# Mutating a minibinder against a Brachyspira hyodysenteriae HAD family hydrolase

The starting design is a 63-residue minibinder that lays its first strand alongside a strand of its target, a HAD family hydrolase from Brachyspira hyodysenteriae.

Target sequence: MNKLDLVIFDMDGLLLDTETISLAAWKKSFKNYNVNIDVEKLFFSKILGSNENAIKNTIMEISNNNEKLFYDIIKSQVDESFNIVREDGINIKKGANELIKFLNDNNIKKAIASSSIRKKVDLYLEKTNLKKEFDYIVCGDEAEFPKPYPHLYNNALQLF

Starting binder: MVVAYSFYKSGSFGLPYIQAYGEDGKLIPISEEDRKILMRILELMDSDDDDDEEEIEELLEKL

A model of the two together, with the target as the first chain:
Amino acid sequence: MNKLDLVIFDMDGLLLDTETISLAAWKKSFKNYNVNIDVEKLFFSKILGSNENAIKNTIMEISNNNEKLFYDIIKSQVDESFNIVREDGINIKKGANELIKFLNDNNIKKAIASSSIRKKVDLYLEKTNLKKEFDYIVCGDEAEFPKPYPHLYNNALQLF
Amino acid sequence: MVVAYSFYKSGSFGLPYIQAYGEDGKLIPISEEDRKILMRILELMDSDDDDDEEEIEELLEKL
């Protein structure tokens, strides 16, 4: 008897190559505000894999504690991410299609639980034509405890 | 009994974090055997080798 009913995926960095988009968007945002730094070094040393507060502290330091510049850089990074994905799309990570195919062949349901907001998740899944593959999608702006992953996944299980 | 798995990245450059869920929807420990299988699948997903599809499928059948 098959007991496995569901697989829950994180979208960012697991199903989709969001890291390439994020890096490109940081480069554009820093350029938009004339911040001349080694963005790749910053990204791989202090942004990638860091929690939201750590990233915010890093950007505030780069902004010389200028709150307006800090906000503008972050907002611009988000806007540039959307622009890049709308124009160029985003790549599906290796192995993701193989996992999805296996789960489909075995009638195992699939969910996404992401810390990202619904608007981002919907755009990214639309551009990759993956939205139809998922029975349940739970986003960070819908969770009671943003970023405590067990709560996001419990919400997905309840929909199941 | 495991009814669901989740895959997500931790907030650092560490390994992807894998969770297992029981019939009541609560987290349960992953067996060492299942953990090895899941970690191997994740390694194959990061590989440049195009021949990994069959191995991923074989590993998934072991869960």

Binder V3, Y5 and F7 form backbone hydrogen bonds along target D5, L6, I8 and D10, and binder K9 makes a salt bridge with target E19. The binder's helices cover a second patch, with M45 against target G95, A96 and L99, and L60 against target L99 and F102.

Every structure and binding outcome here comes from computational prediction, with nothing measured. Each variant is compared with the parent sequence, meaning the best design so far. Residues belong to the binder unless labelled as the target's.

## S12->N + E23->D

S12->N + E23->D is predicted to be neutral, so the parent sequence stays. Position 12 keeps its hydrogen bond to target G49, a backbone interaction that either residue can supply. Position 23 has no lasting target contact in either form.

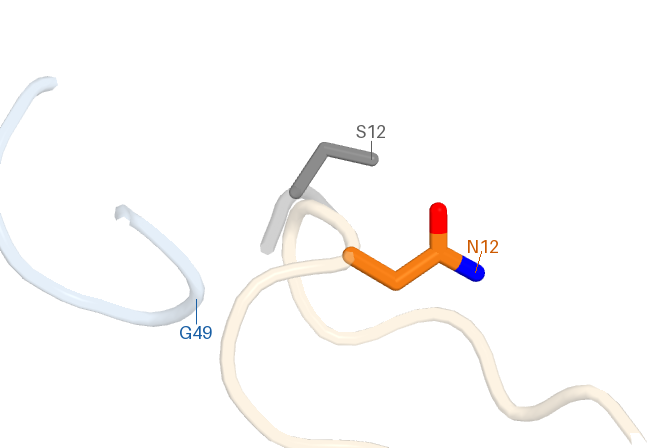
S12->N beside target G49, with the old side chain gray, the new one orange and target residues blue. Only one of the repeated predictions is pictured each time, with dashes for its possible hydrogen bonds; the description keeps to bonds found in a majority of the models.

## G11->M + D48->R

Computed binding holds about level with G11->M + D48->R, and neither is kept. Methionine loses glycine's backbone hydrogen bond to target S50, suggesting that this bond is dispensable. Position 48 only grazes target K94 with either charge.

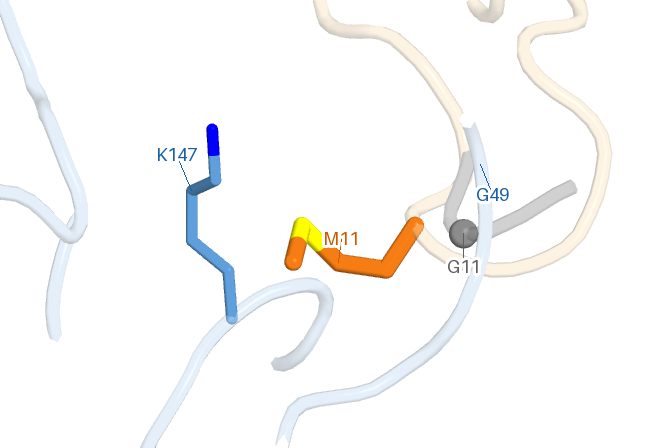
G11->M with target G49 and K147.

## V2->K + S6->R

With V2->K + S6->R, computed binding goes up sharply, and both mutations enter the parent sequence. Serine rested against target I8, whereas arginine forms a salt bridge with target D10 and lies against target Y153, hydrogen bonding to it. Its length and positive charge plausibly suit this acidic and aromatic patch. K2 also reaches target F160, where valine only brushed target K3 and L4, so either mutation could be responsible.

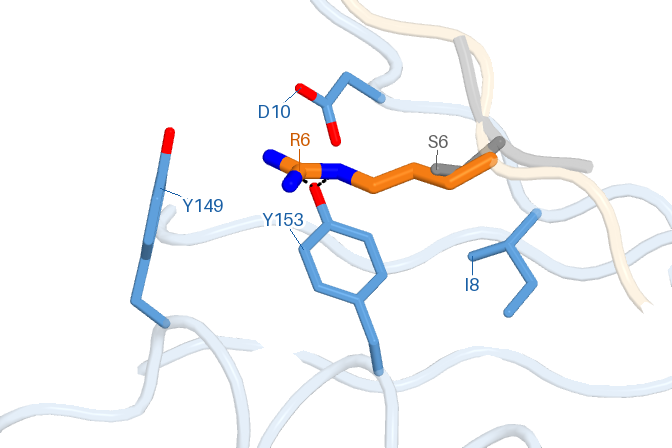
S6->R among target I8, D10, Y149 and Y153.

## I56->V + L63->Y

I56->V + L63->Y gives a better predicted binder and is carried forward. The smaller valine still meets target G95. Tyrosine keeps leucine's contact with target F102 and adds target M1, so its ring may cover this hydrophobic surface more fully. Contacts around target K93 and K94 also rearrange, leaving the cause uncertain.

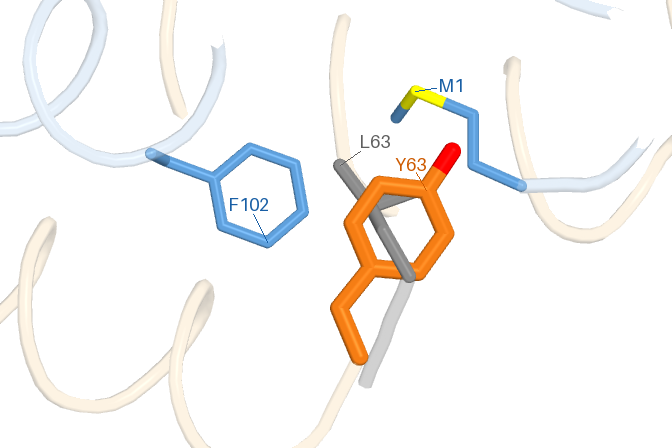
L63->Y beside target M1 and F102.

## L38->F + E53->W

L38->F + E53->W is about equal by the score and is not adopted. Position 38 trades target M1 for target L4 and F102. Tryptophan lies against target G95 and E98, removing a negative charge near the latter, but D48 loses its contacts with target K93 and K94. Gains and losses may cancel.

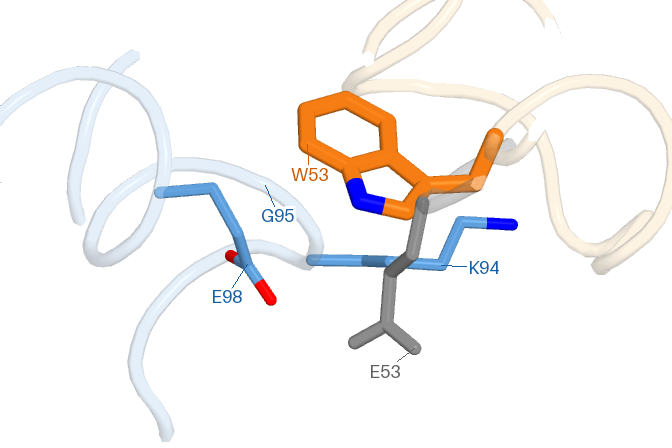
E53->W near target K94, G95 and E98, with the old binder laid onto the new pose.

## A4->G + M45->Q + D49->E + Y63->I

These four mutations are predicted to be strongly deleterious. No reliable pose emerges, so only the old contacts offer clues: A4 met target L6, M45 covered target G95, A96 and L99, and Y63 met target M1 and F102. D49 hardly reached target K94. Glycine may loosen the strand, polar glutamine may suit its patch poorly, and isoleucine lacks tyrosine's reach.

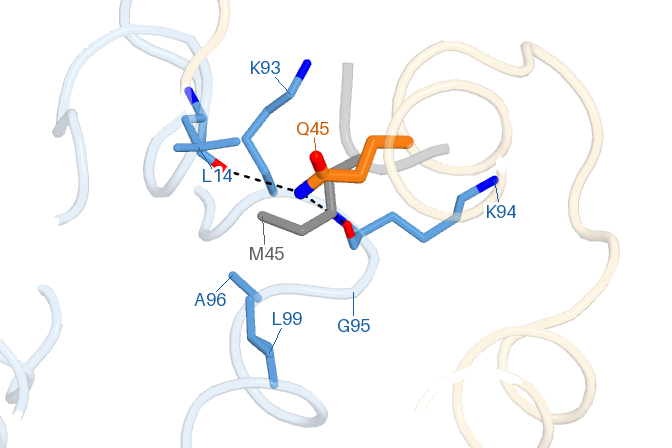
M45->Q with target L14, K93, K94, G95, A96 and L99.

## R6->N + F7->I + D48->S + D49->R

Computed binding goes down steeply for this variant, and the pose shifts. Asparagine loses arginine's contact with target Y153. Isoleucine still meets target V7 and F9 but gives up target L99 and the backbone bond to target D10. Positions 48 and 49 end up without steady partners. Disturbing the strand and the loop together probably explains the drop.

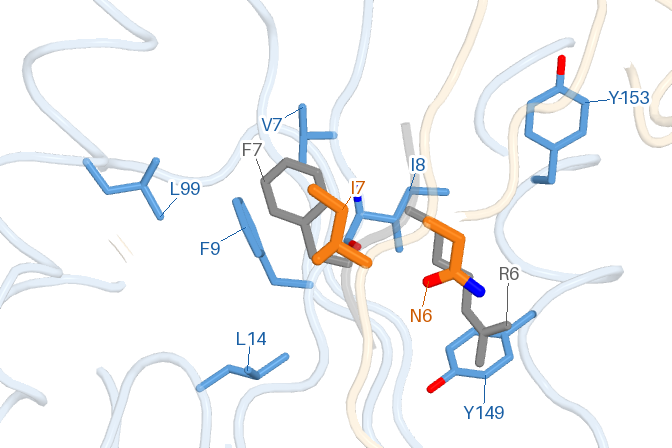
F7->I + R6->N among target V7, I8, F9, L14, L99, Y149 and Y153.

## I41->L + Y63->F

I41->L + Y63->F makes a far poorer predicted binder, which cannot be placed on the target with confidence. In the parent, I41 only skims target L99, while Y63 sits against target M1 and F102. The lost hydroxyl or altered branching could matter, but these contacts do not explain so large an effect.

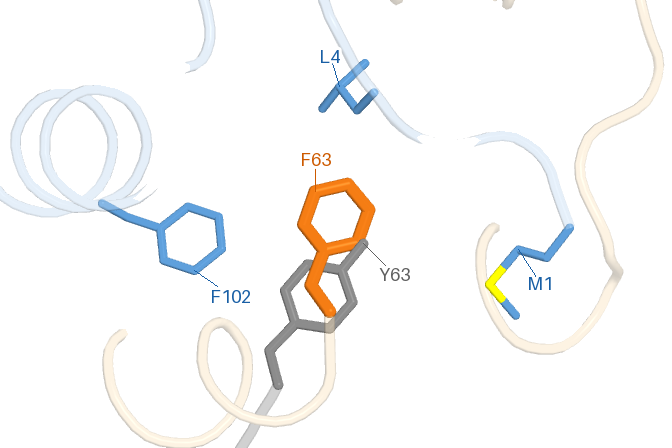
Y63->F with target M1, L4 and F102.

## G11->Y + G22->D + S31->P + E57->A

This variant is superior by the score and becomes the parent sequence. Proline settles against target N2, where serine had no steady contact, and may also stiffen its loop. D22 comes just within reach of target L152, while positions 11 and 57 still only graze target G49 and E98, respectively. No single mutation can be credited.

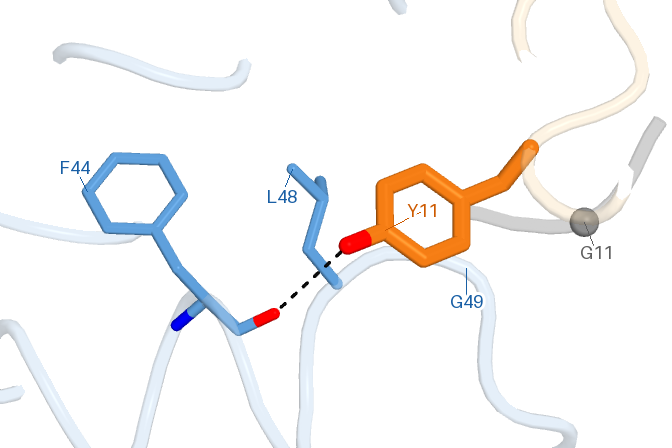
G11->Y near target F44, L48 and G49, with the old binder superimposed on the new pose.

## F7->V + P16->V

F7->V + P16->V is expected to hurt badly. Position 7 keeps its backbone bonds but loses target V7 and L99, and both new valines lean on target L14. The pose moves, and R6 loses its salt bridge with target D10. Strand pairing alone seems insufficient, with the phenyl ring perhaps needed to span the target's strand and helix.

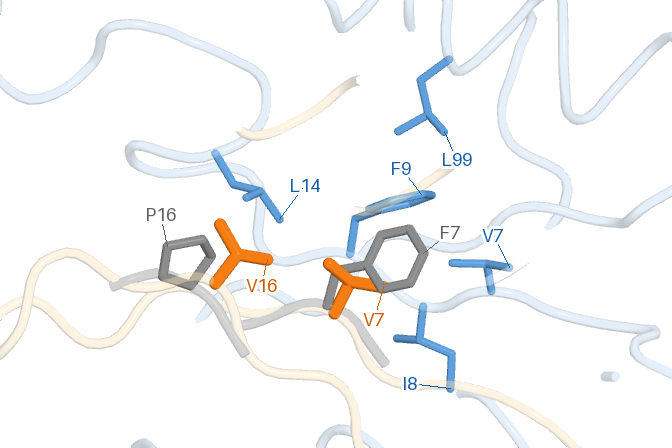
F7->V + P16->V with target V7, I8, F9, L14 and L99.

## I18->V + E33->R + E43->Q + E53->R

Together these mutations are inferior by the score. R53 replaces a like-charge pairing with a salt bridge to target E98, while the other three positions stay off the interface. However, R6 loses its bridge to target D10, and P31 leaves target N2. An attractive local charge pair evidently does not guarantee a net gain.

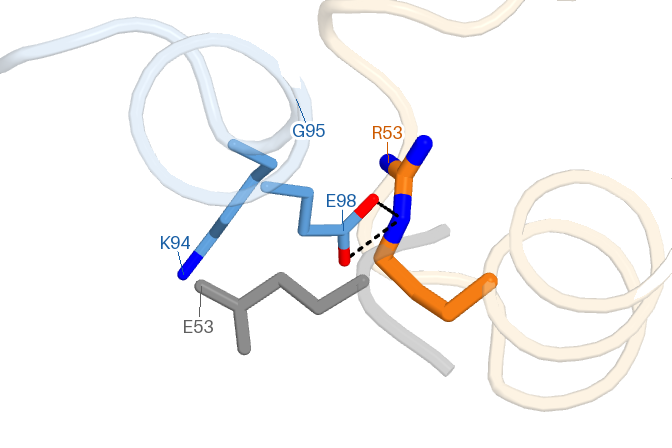
E53->R beside target K94, G95 and E98.

## L38->F + E58->A

L38->F + E58->A is predicted to be beneficial, and both mutations are kept. L38 had no steady contact in this parent, whereas phenylalanine reaches target L4, L99 and F102, plausibly filling a hydrophobic gap. Position 58 stays clear of the target, and new hydrogen bonds form elsewhere to target N2, K3 and D10. The earlier pairing of L38->F with E53->W was neutral, so the accompanying mutation or the background probably matters.

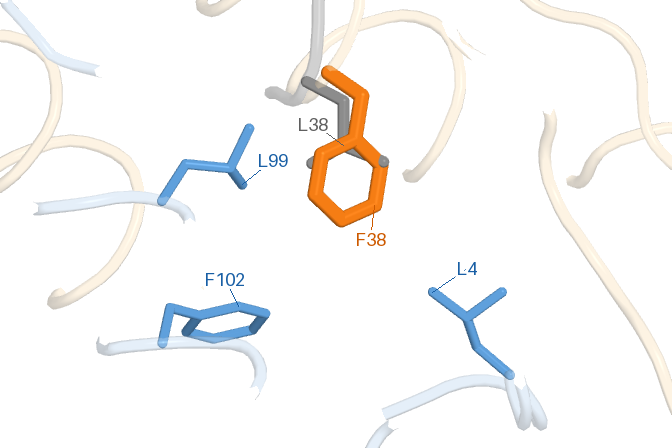
L38->F among target L4, L99 and F102.

## D52->F + L60->V

D52->F + L60->V sends computed binding far down. Phenylalanine spreads over target K94, G95 and E98, where aspartate hardly made contact, and valine still meets target F102. Meanwhile, M1 and K9 lose hydrogen bonds to target K3 and D10, respectively. Valine's low helix propensity or the added bulk might unsettle the binder, though the local contacts offer no clear explanation.

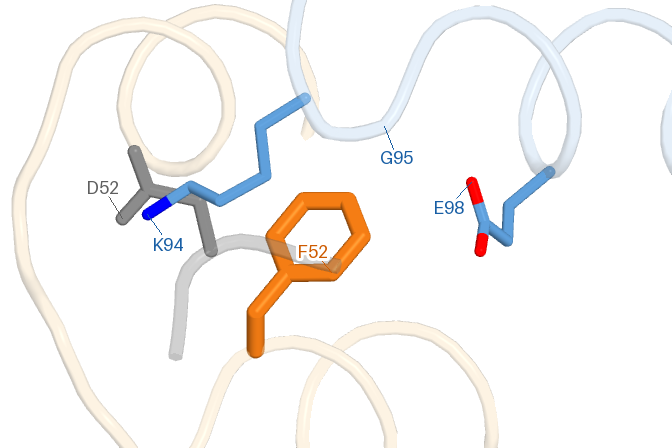
D52->F with target K94, G95 and E98.

## Y8->H + K9->R

Y8->H + K9->R is expected to make little difference, and the parent stands. Histidine rests on target D10 as tyrosine did. Arginine loses lysine's salt bridge with target E19 but hydrogen bonds to the backbone of target G13 and touches target L14, possibly an even trade.

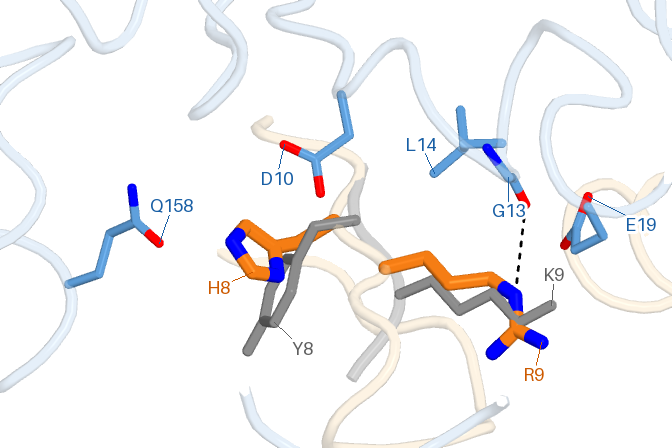
K9->R + Y8->H with target D10, G13, L14, E19 and Q158.

## M1->D + Y5->V

M1->D + Y5->V is far inferior by the score. Aspartate loses the backbone hydrogen bond to target K3 and sits near the similarly acidic target D5. Valine preserves strand pairing and contact with target L4, and adds target M1, yet P31 and D34 lose contacts with target N2. The aromatic ring may help organize this corner, although its effect is not isolated.

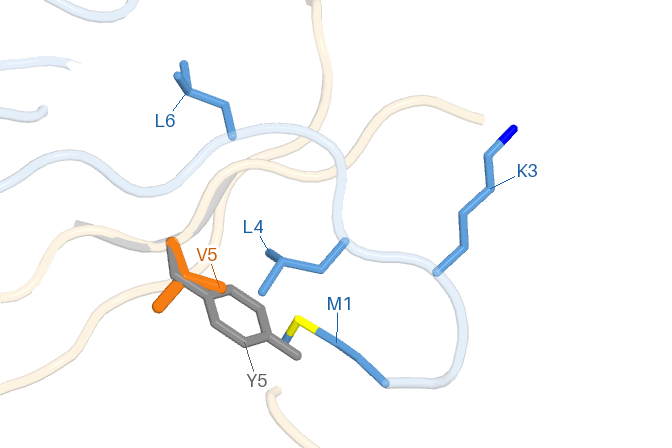
Y5->V beside target M1, K3, L4 and L6.

## V3->W + Y5->F

V3->W + Y5->F yields a poorer predicted binder. Phenylalanine reproduces tyrosine's contacts, but tryptophan pairs with the backbone of target K3 and D5, where valine paired with target D5 and L6. Its bulk may distort the end of the strand, though the missing hydroxyl could also contribute.

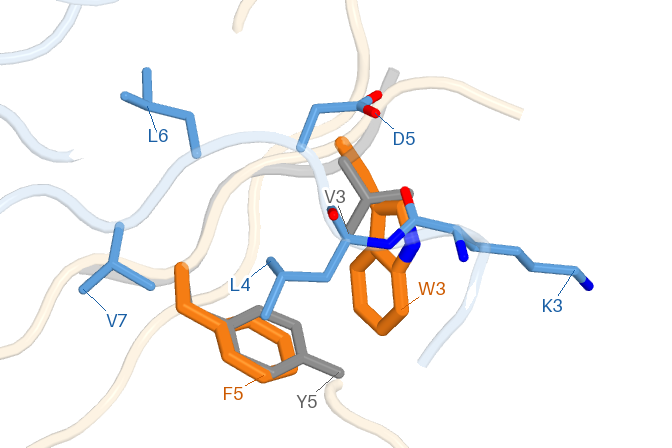
V3->W + Y5->F along target K3, L4, D5, L6 and V7.

## F7->V + E53->Y

Computed binding goes down with F7->V + E53->Y. Valine again loses target V7 and L99, and the pose again shifts. Tyrosine keeps target K94 but leaves target E98. Every variant that shrinks F7 moves the binder and fares worse, which suggests an anchoring role, although each carries other mutations.

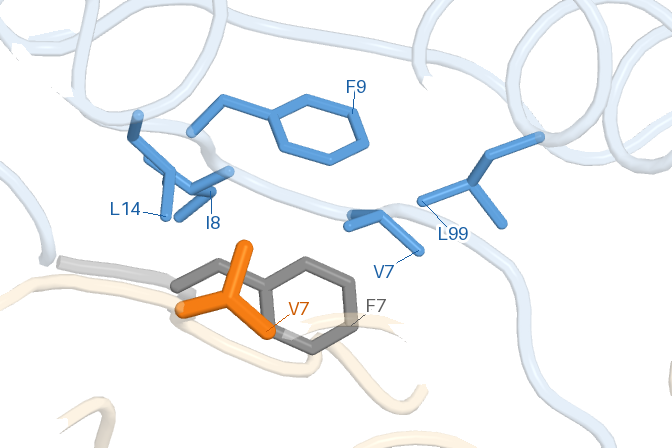
F7->V among target V7, I8, F9, L14 and L99.

## L42->M + D50->V

L42->M + D50->V is predicted to be deleterious. Methionine makes fuller contact with target L14, position 50 remains at the fringe of target K94, and V3 no longer rests on target K3. These small changes do not clearly account for the decline.

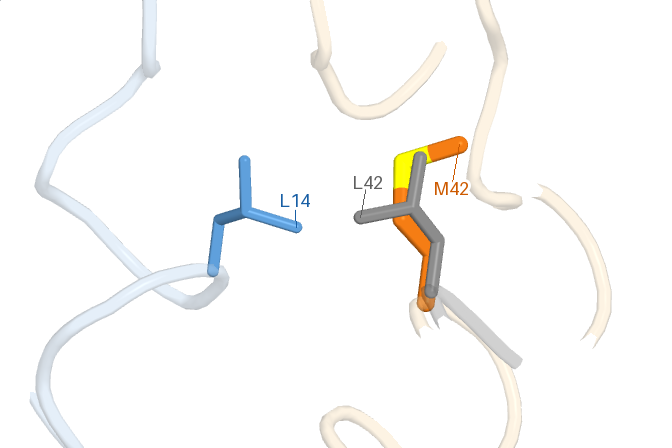
L42->M beside target L14.

## F38->Y + D52->S

F38->Y + D52->S is a comparable predicted binder and is not retained. Tyrosine holds target L4 and L99 but loses target F102. Serine sits more closely against target K94 than aspartate did, and D48 gains a salt bridge to that lysine, which may compensate.

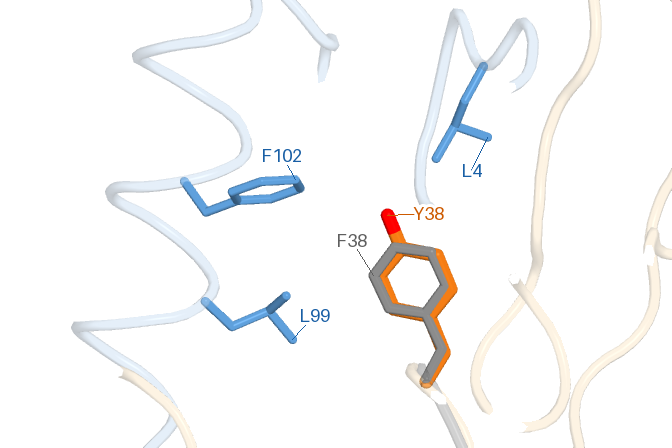
F38->Y with target L4, L99 and F102.

## The final design and what the target wants

The best design overall is: MKVAYRFYKSYSFGLPYIQAYDEDGKLIPIPEEDRKIFMRILELMDSDDDDDEEEVAALLEKY

It carries V2->K + S6->R + G11->Y + G22->D + S31->P + L38->F + I56->V + E57->A + E58->A + L63->Y. It is a far better predicted binder than the start, with a confidently modelled interface.

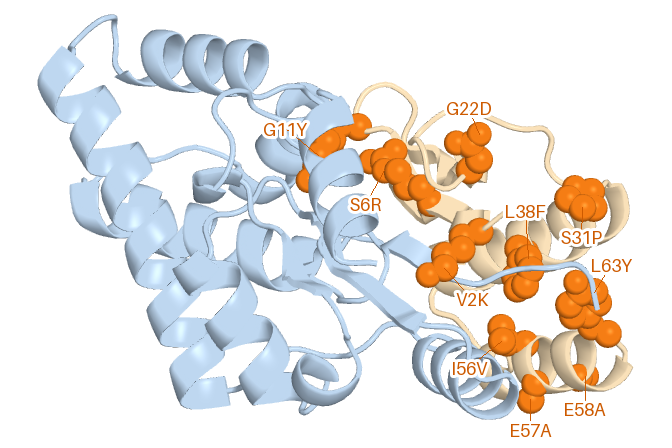
The final complex, with the target pale blue, the binder pale orange and side chains that differ from the start as orange spheres.

The predictions favor a binder strand paired with the target through V3, Y5 and F7. Along it, they favor a compact residue at 3, tyrosine at 5, arginine at 6 near target D10, and phenylalanine at 7 reaching target V7, F9 and L99. Either lysine or arginine appears acceptable at 9.

Around the target's helix, they favor hydrophobic cover: an aromatic ring at 38, M45 and V56 against target G95, and L60 and Y63 against target F102.

They disfavor variants that shrink Y5, F7 or L60, enlarge V3, make M45 polar or replace Y63. Since every mutation comes with others, these preferences are inferences. Extra contacts around target K94 and E98 are not expected to help when the binder's first strand loses contacts in exchange.